Mutating a nanobody against a bacterial DUF1569 protein

The target was a bacterial protein containing a DUF1569 domain, with this sequence: MPVHNVFDAEERDALIARIDTLQAETRPRWGKMNAGQMLAHNSLIFEGALNDTYPTMNPVLRWVVSRLIRGAVIGDRPYIKNSRTVPAWVVADPRDFEKEKDRLLGNIARVHELGPSHFEGKHNPTFGRLTAAEWNRVFIKHLDYHLDQFGV

Its site was largely helical, formed by one stretch around D13, I16, A17 and D20 and another around E98, D102, L105 and G106. Charged side chains lay there among small or hydrophobic ones.

The binder was a nanobody, numbered sequentially along its chain rather than by an antibody scheme, and it began as: QVQLVESGGGLVQAGGSLRLSCAASGFIENILAMRWYRQAPGKEREWVAAIFWRSGYPYYADSVKGRFTISRDNAKNTVYLQMNSLKPEDTAVYYCNVFGFRPGPPYDVYWGQGTQVTVSA

Here is the predicted structure of the unmutated complex.
Amino acid sequence: MPVHNVFDAEERDALIARIDTLQAETRPRWGKMNAGQMLAHNSLIFEGALNDTYPTMNPVLRWVVSRLIRGAVIGDRPYIKNSRTVPAWVVADPRDFEKEKDRLLGNIARVHELGPSHFEGKHNPTFGRLTAAEWNRVFIKHLDYHLDQFGV
Amino acid sequence: QVQLVESGGGLVQAGGSLRLSCAASGFIENILAMRWYRQAPGKEREWVAAIFWRSGYPYYADSVKGRFTISRDNAKNTVYLQMNSLKPEDTAVYYCNVFGFRPGPPYDVYWGQGTQVTVSA
Repeated sequence: MPVHNVFDAEERDALIARIDTLQAETRPRWGKMNAGQMLAHNSLIFEGALNDTYPTMNPVLRWVVSRLIRGAVIGDRPYIKNSRTVPAWVVADPRDFEKEKDRLLGNIARVHELGPSHFEGKHNPTFGRLTAAEWNRVFIKHLDYHLDQFGV
Repeated sequence: QVQLVESGGGLVQAGGSLRLSCAASGFIENILAMRWYRQAPGKEREWVAAIFWRSGYPYYADSVKGRFTISRDNAKNTVYLQMNSLKPEDTAVYYCNVFGFRPGPPYDVYWGQGTQVTVSA
């Protein structure tokens, strides 16, 4: 499947429409998160980039992690189904589904508004400086994986 | 500040039709979409339909596809929901909301007060 482009208005709108079709009681095809938790989980990815809130890693650990996951996160390799999220990124507490939906939709709209020029060359704590296309993959491959997880 | 006013609700027999309206007033500059939700007694609020403001592209929940039509009038800042072939299951309070505002905080969602639709068997 081609990776969607959050910087394209029609593709942004398609993502918004997919998320709108999600229901609070929709069950995942795999994994333990409910729909509200999944929405919150994806917002963490967007907000990390938007607010520069990703944690700093030990440089050796950062290098090791980047070598292991680079192809899946910013490259052309698909995500492996049922892969485990690192415990620090797991959202297990109860979430207000509609509030989390609005939060994620707002994050998507904000990334689109800032545009590719905002992200071109912007530093990622794990992978170093990324192109706008690579940033799009950070945002959208993960989001697509979880939307597929919930059948939308 | 933004205000949303829904109207057009009422009591109708199964198989009938209603047209809901939602007029937005206040400072409305960067609307991305306007949406309809509904909440039946004892149930959580659920999304029904939406329309992207600039393109006019509509999209729908599966439960209403083919029966409901969303449209908008940009000059009046108003969204409409034409509801045909109504069923008792469509009985709910219908809410509209608007998504997307600048400047200020990230895009926000504003809700109306709701309008009651009752479909009798």

All structures and all effects on binding described here were computed, not measured.

In the starting model, the binder's R35 in CDR1 formed salt bridges with target D20 and D102. In CDR2, F52 lay against target D13, I16 and A17, while Y59 covered A17 and hydrogen-bonded to D20. In CDR3, F99 met target L105 and G106, and Y107 met G106. Each mutant was made from, and compared with, the best design so far, called the parent. Mutations always refer to the binder.

When L32->W/F52->H/Y59->T was introduced, predicted binding was greatly weakened. L32 in CDR1 had only grazed target R12, I16 and A109, whereas F52 and Y59 had covered much of the first helical stretch. The mutant could not be placed reliably. Losing hydrophobic cover was a plausible cause, but so was the added bulk of tryptophan.

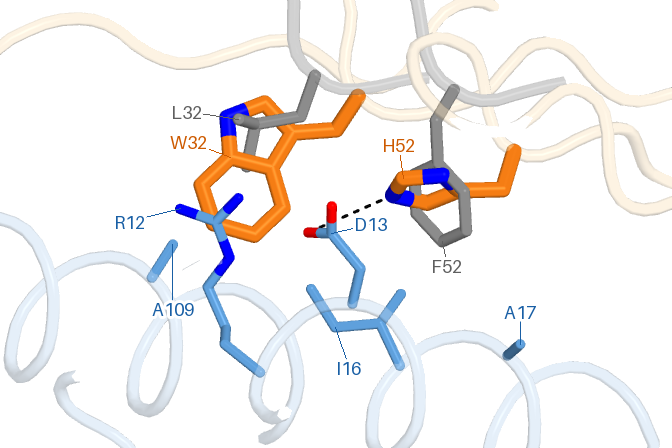
F52->H and L32->W are shown with target R12, D13, I16, A17 and A109, with old side chains gray, new ones orange and target residues blue. These views use one predicted model apiece and draw its polar contacts as dashes; the description keeps to bonds found in a majority of the models.

F52->G/R102->I: predicted binding deteriorated sharply, and no dependable pose emerged. The binder's R102 in CDR3 had made no lasting contact, so suspicion fell on glycine, which left no side chain to cover target I16 and A17.

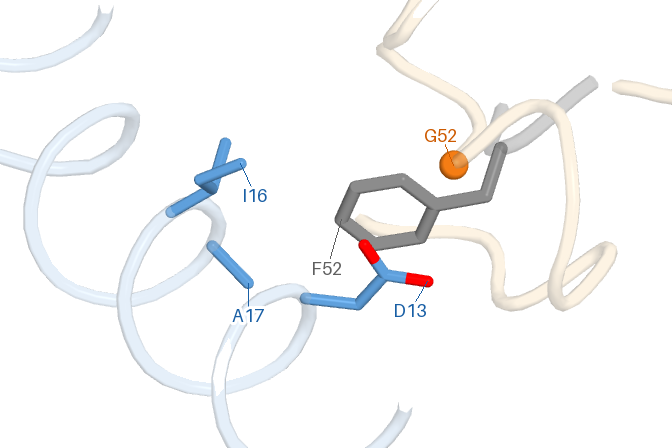
F52->G is shown with target D13, I16 and A17.

With Y59->I/F99->G/Y107->N, the binder was expected to bind far less tightly. Its position on the target became uncertain. The mutations removed aromatic rings from both halves of the interface, along with the hydroxyl that had reached target D20, so no single loss could be blamed.

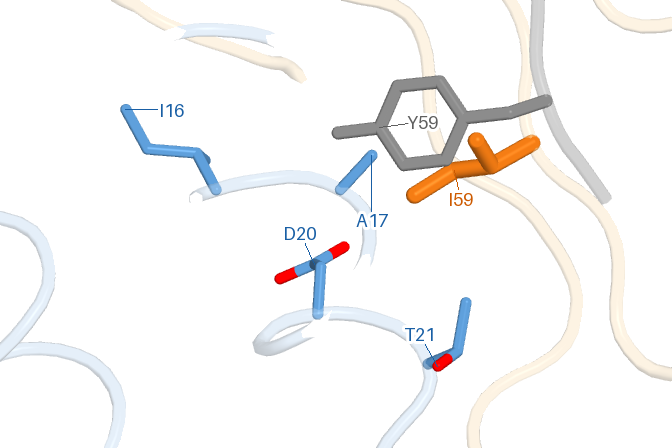
Y59->I is shown with target I16, A17, D20 and T21.

Under F52->Y/Y59->L/Y107->M, predicted affinity fell steeply, again without a trustworthy pose. These substitutions kept much of the hydrophobic character facing target I16, A17 and G106, which hinted that shape and hydrogen bonding mattered too. The starting design remained the parent.

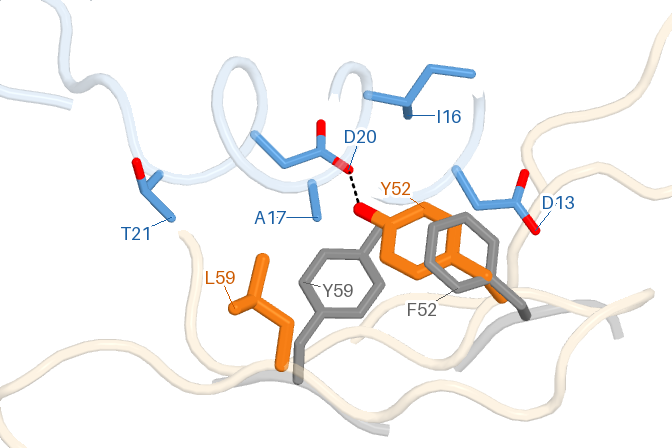
F52->Y and Y59->L are shown with target D13, I16, A17, D20 and T21.

When A33->L was introduced, predicted binding improved. Alanine at this CDR1 position had made no sustained contact, while leucine lightly touched target I16 and D20. The binder's framework Y37 also gained packing against target E98, and its F99 against D102. The longer side chain may have filled spare space and settled its neighbors. This mutant became the parent.

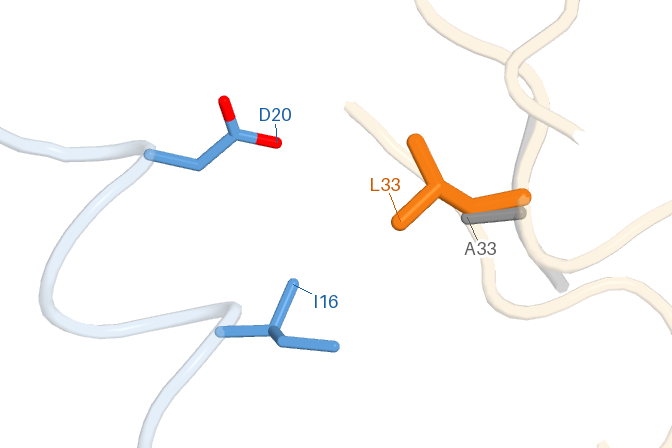
A33->L is shown with target I16 and D20.

F99->L: predicted binding declined. Leucine met target D102 and L105 just as phenylalanine had, so the contacts did not explain the loss. The broad ring may simply have filled the space better.

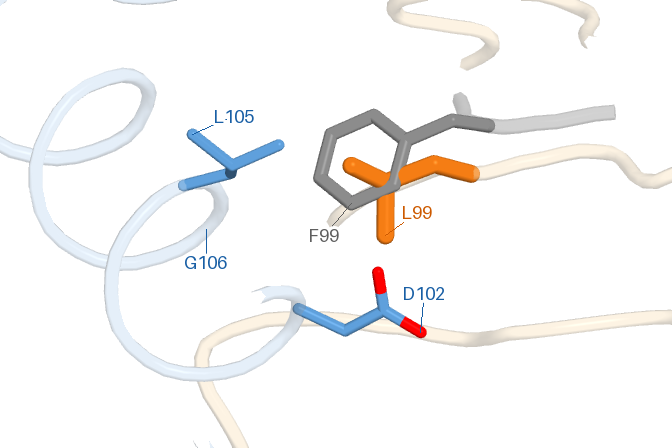
F99->L is shown with target D102, L105 and G106.

With R35->A, the binder was expected to bind much less tightly, and it could no longer be positioned with confidence. Arginine had linked target D20 and D102, spanning the two helical stretches, and alanine offered neither the charge nor the reach. Because this mutation came alone, it gave direct evidence that the modelled interface depended on R35.

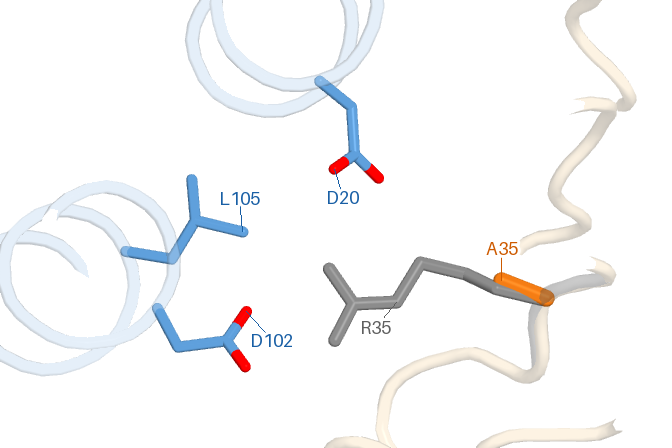
R35->A, laid onto the parent's pose, is shown with target D20, D102 and L105.

Under F99->H/Y107->D, predicted affinity dropped a long way. Histidine kept the contacts with target D102 and L105, and the binder's R35 gained packing against D20. However, Y107 had lain across target D102, R103 and G106, while aspartate only skimmed D102 and G106. Lost coverage, a carboxylate near an acidic residue and a more polar ring beside L105 could all have contributed.

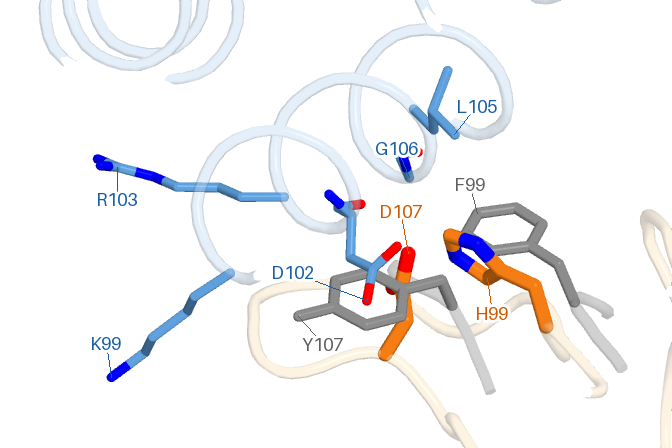
F99->H and Y107->D are shown with target K99, D102, R103, L105 and G106.

When Y59->L/F99->N was introduced, predicted binding was severely weakened, and the model gave no reliable placement. Leucine could not replace tyrosine's hydrogen bond to target D20, and small, polar asparagine was probably a poor partner for target L105.

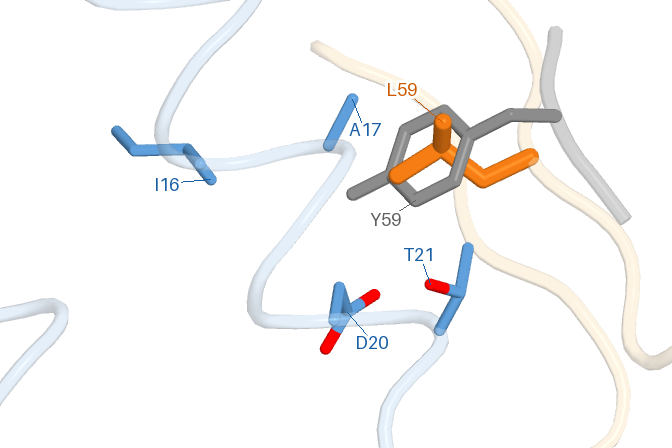
Y59->L is shown with target I16, A17, D20 and T21.

Y59->L/Y107->Q: predicted binding deteriorated. Leucine met target A17 and T21 but lost D20, and glutamine kept none of tyrosine's steady contacts. The binder's L33 gained packing against D20 and its framework W47 a hydrogen bond to it, apparently without making up the difference. The loss was milder than with Y59->L/F99->N, suggesting that F99->N had contributed substantially there.

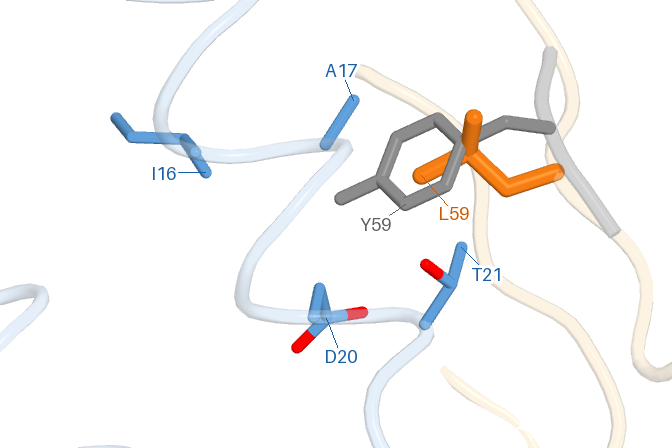
Y59->L is shown with target I16, A17, D20 and T21.

With P103->E, the binder was expected to bind about as tightly as the parent. Neither residue at this CDR3 position touched the target consistently, but nearby contacts shifted. The binder's P105 gained target R110, its Y107 traded D102 and R103 for A109, and its F101 lost A109. These changes seemed to cancel, and the mutation was not kept.

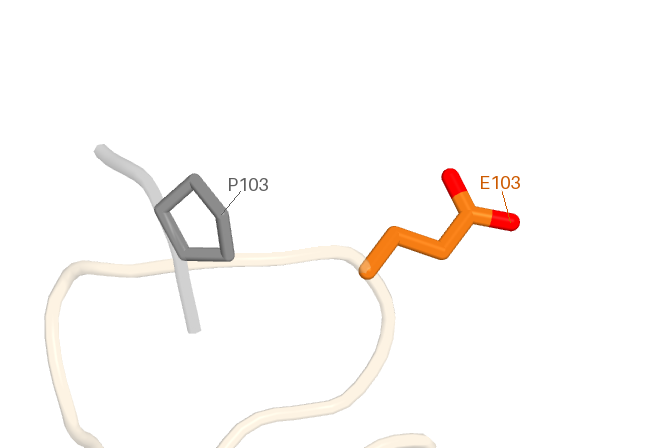
P103->E is shown with the old binder laid onto the new pose and no target residue close enough to draw.

Under G100->M/G104->F/P105->E, predicted affinity rose. None of these CDR3 positions held a steady contact before or after, and the only gain was packing between the binder's R35 and target D20. The contacts therefore explained little, although replacing flexible glycines might have favored a useful loop shape. All three mutations passed into the new parent.

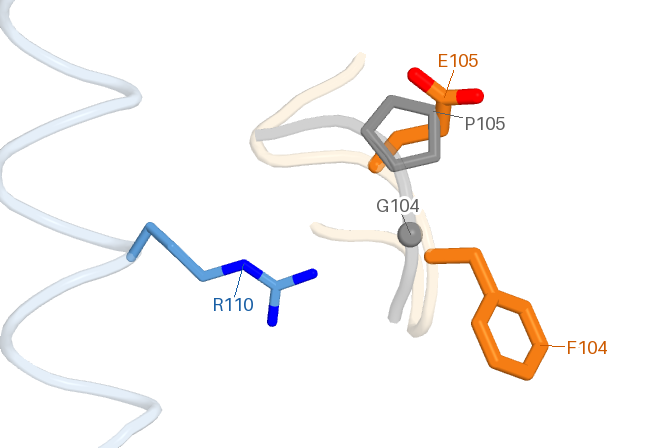
G104->F and P105->E are shown with target R110.

When F52->Y/F101->L/P106->D was introduced, predicted binding was greatly weakened. Tyrosine kept target D13 and I16 and hydrogen-bonded to the D13 backbone, but lost A17. In CDR3, leucine only brushed target A109, where F101 had rested, and aspartate lost proline's faint contact with target G106. The binder's W47 gained packing against D20, while its F99 lost G106. The new hydrogen bond did not appear to offset the looser fit.

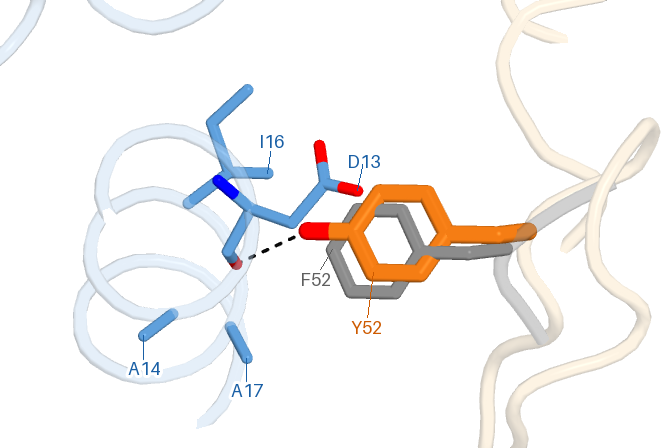
F52->Y is shown with target D13, A14, I16 and A17.

N30->D/F52->M: predicted binding improved. Position 30 in CDR1 made no lasting contact either way, and methionine kept target D13 and I16 while giving up A17. The gains appeared elsewhere: the binder's R54 in CDR2 reached target A9 and formed a salt bridge with D13, and its E105 made a backbone hydrogen bond to target R110. Flexible methionine may have let CDR2 settle differently, though neither mutation was tested alone. Both were carried forward.

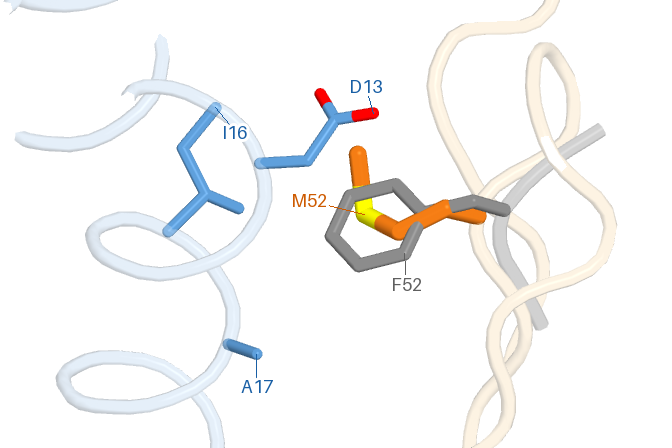
F52->M is shown with target D13, I16 and A17.

With M52->R, the binder was expected to bind far less tightly. Arginine lay against target D13, A14 and A17, but left I16 and formed no salt bridge. The binder's L33 gained I16 and its R54 paired with target E10, yet its W47 and Y107 lost backbone-mediated hydrogen bonds to target Q23 and R103, respectively. Despite the nearby acids, this position seemed better served by a nonpolar side chain.

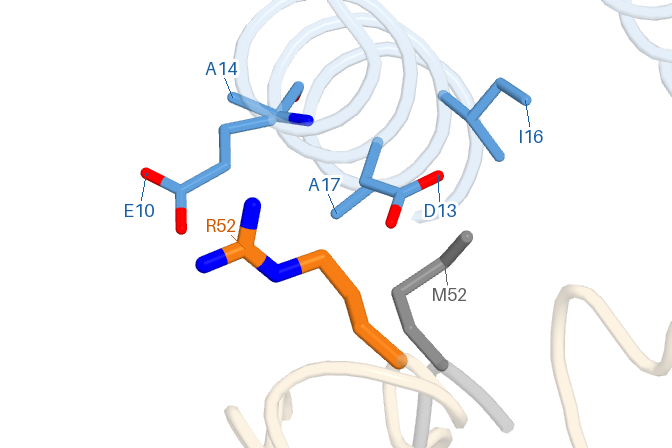
M52->R is shown with target E10, D13, A14, I16 and A17.

The best design overall carried N30->D/A33->L/F52->M/G100->M/G104->F/P105->E. It had a confidently modelled interface and was predicted to bind far better than the start. Its sequence was: QVQLVESGGGLVQAGGSLRLSCAASGFIEDILLMRWYRQAPGKEREWVAAIMWRSGYPYYADSVKGRFTISRDNAKNTVYLQMNSLKPEDTAVYYCNVFMFRPFEPYDVYWGQGTQVTVSA

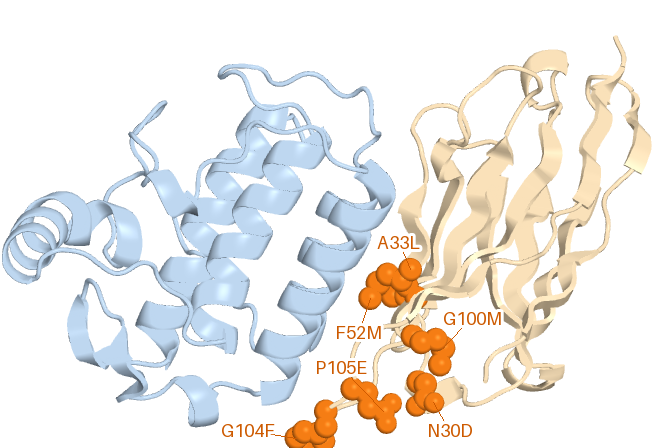
The final complex is shown with the target pale blue, the binder pale orange and the side chains that differ from the start as orange spheres.

For this target, the predictions favored a binder with arginine at 35 to bridge target D20 and D102, flanked by nonpolar and aromatic side chains. On one side, they favored leucine at 33, methionine or phenylalanine at 52 against target I16, and R54 paired with target D13. On the other, they favored phenylalanine at 99 against target L105. Tyrosine at 59 for target D20, tyrosine at 107 over target G106 and phenylalanine at 101 against target A109 also looked worth keeping, though these were only ever replaced in combination. Substitutions at CDR3 positions without direct contacts could be neutral or helpful. The predictions argued against removing R35, placing arginine at 52, or trading the rings at 59, 99 and 107 for smaller or more polar side chains.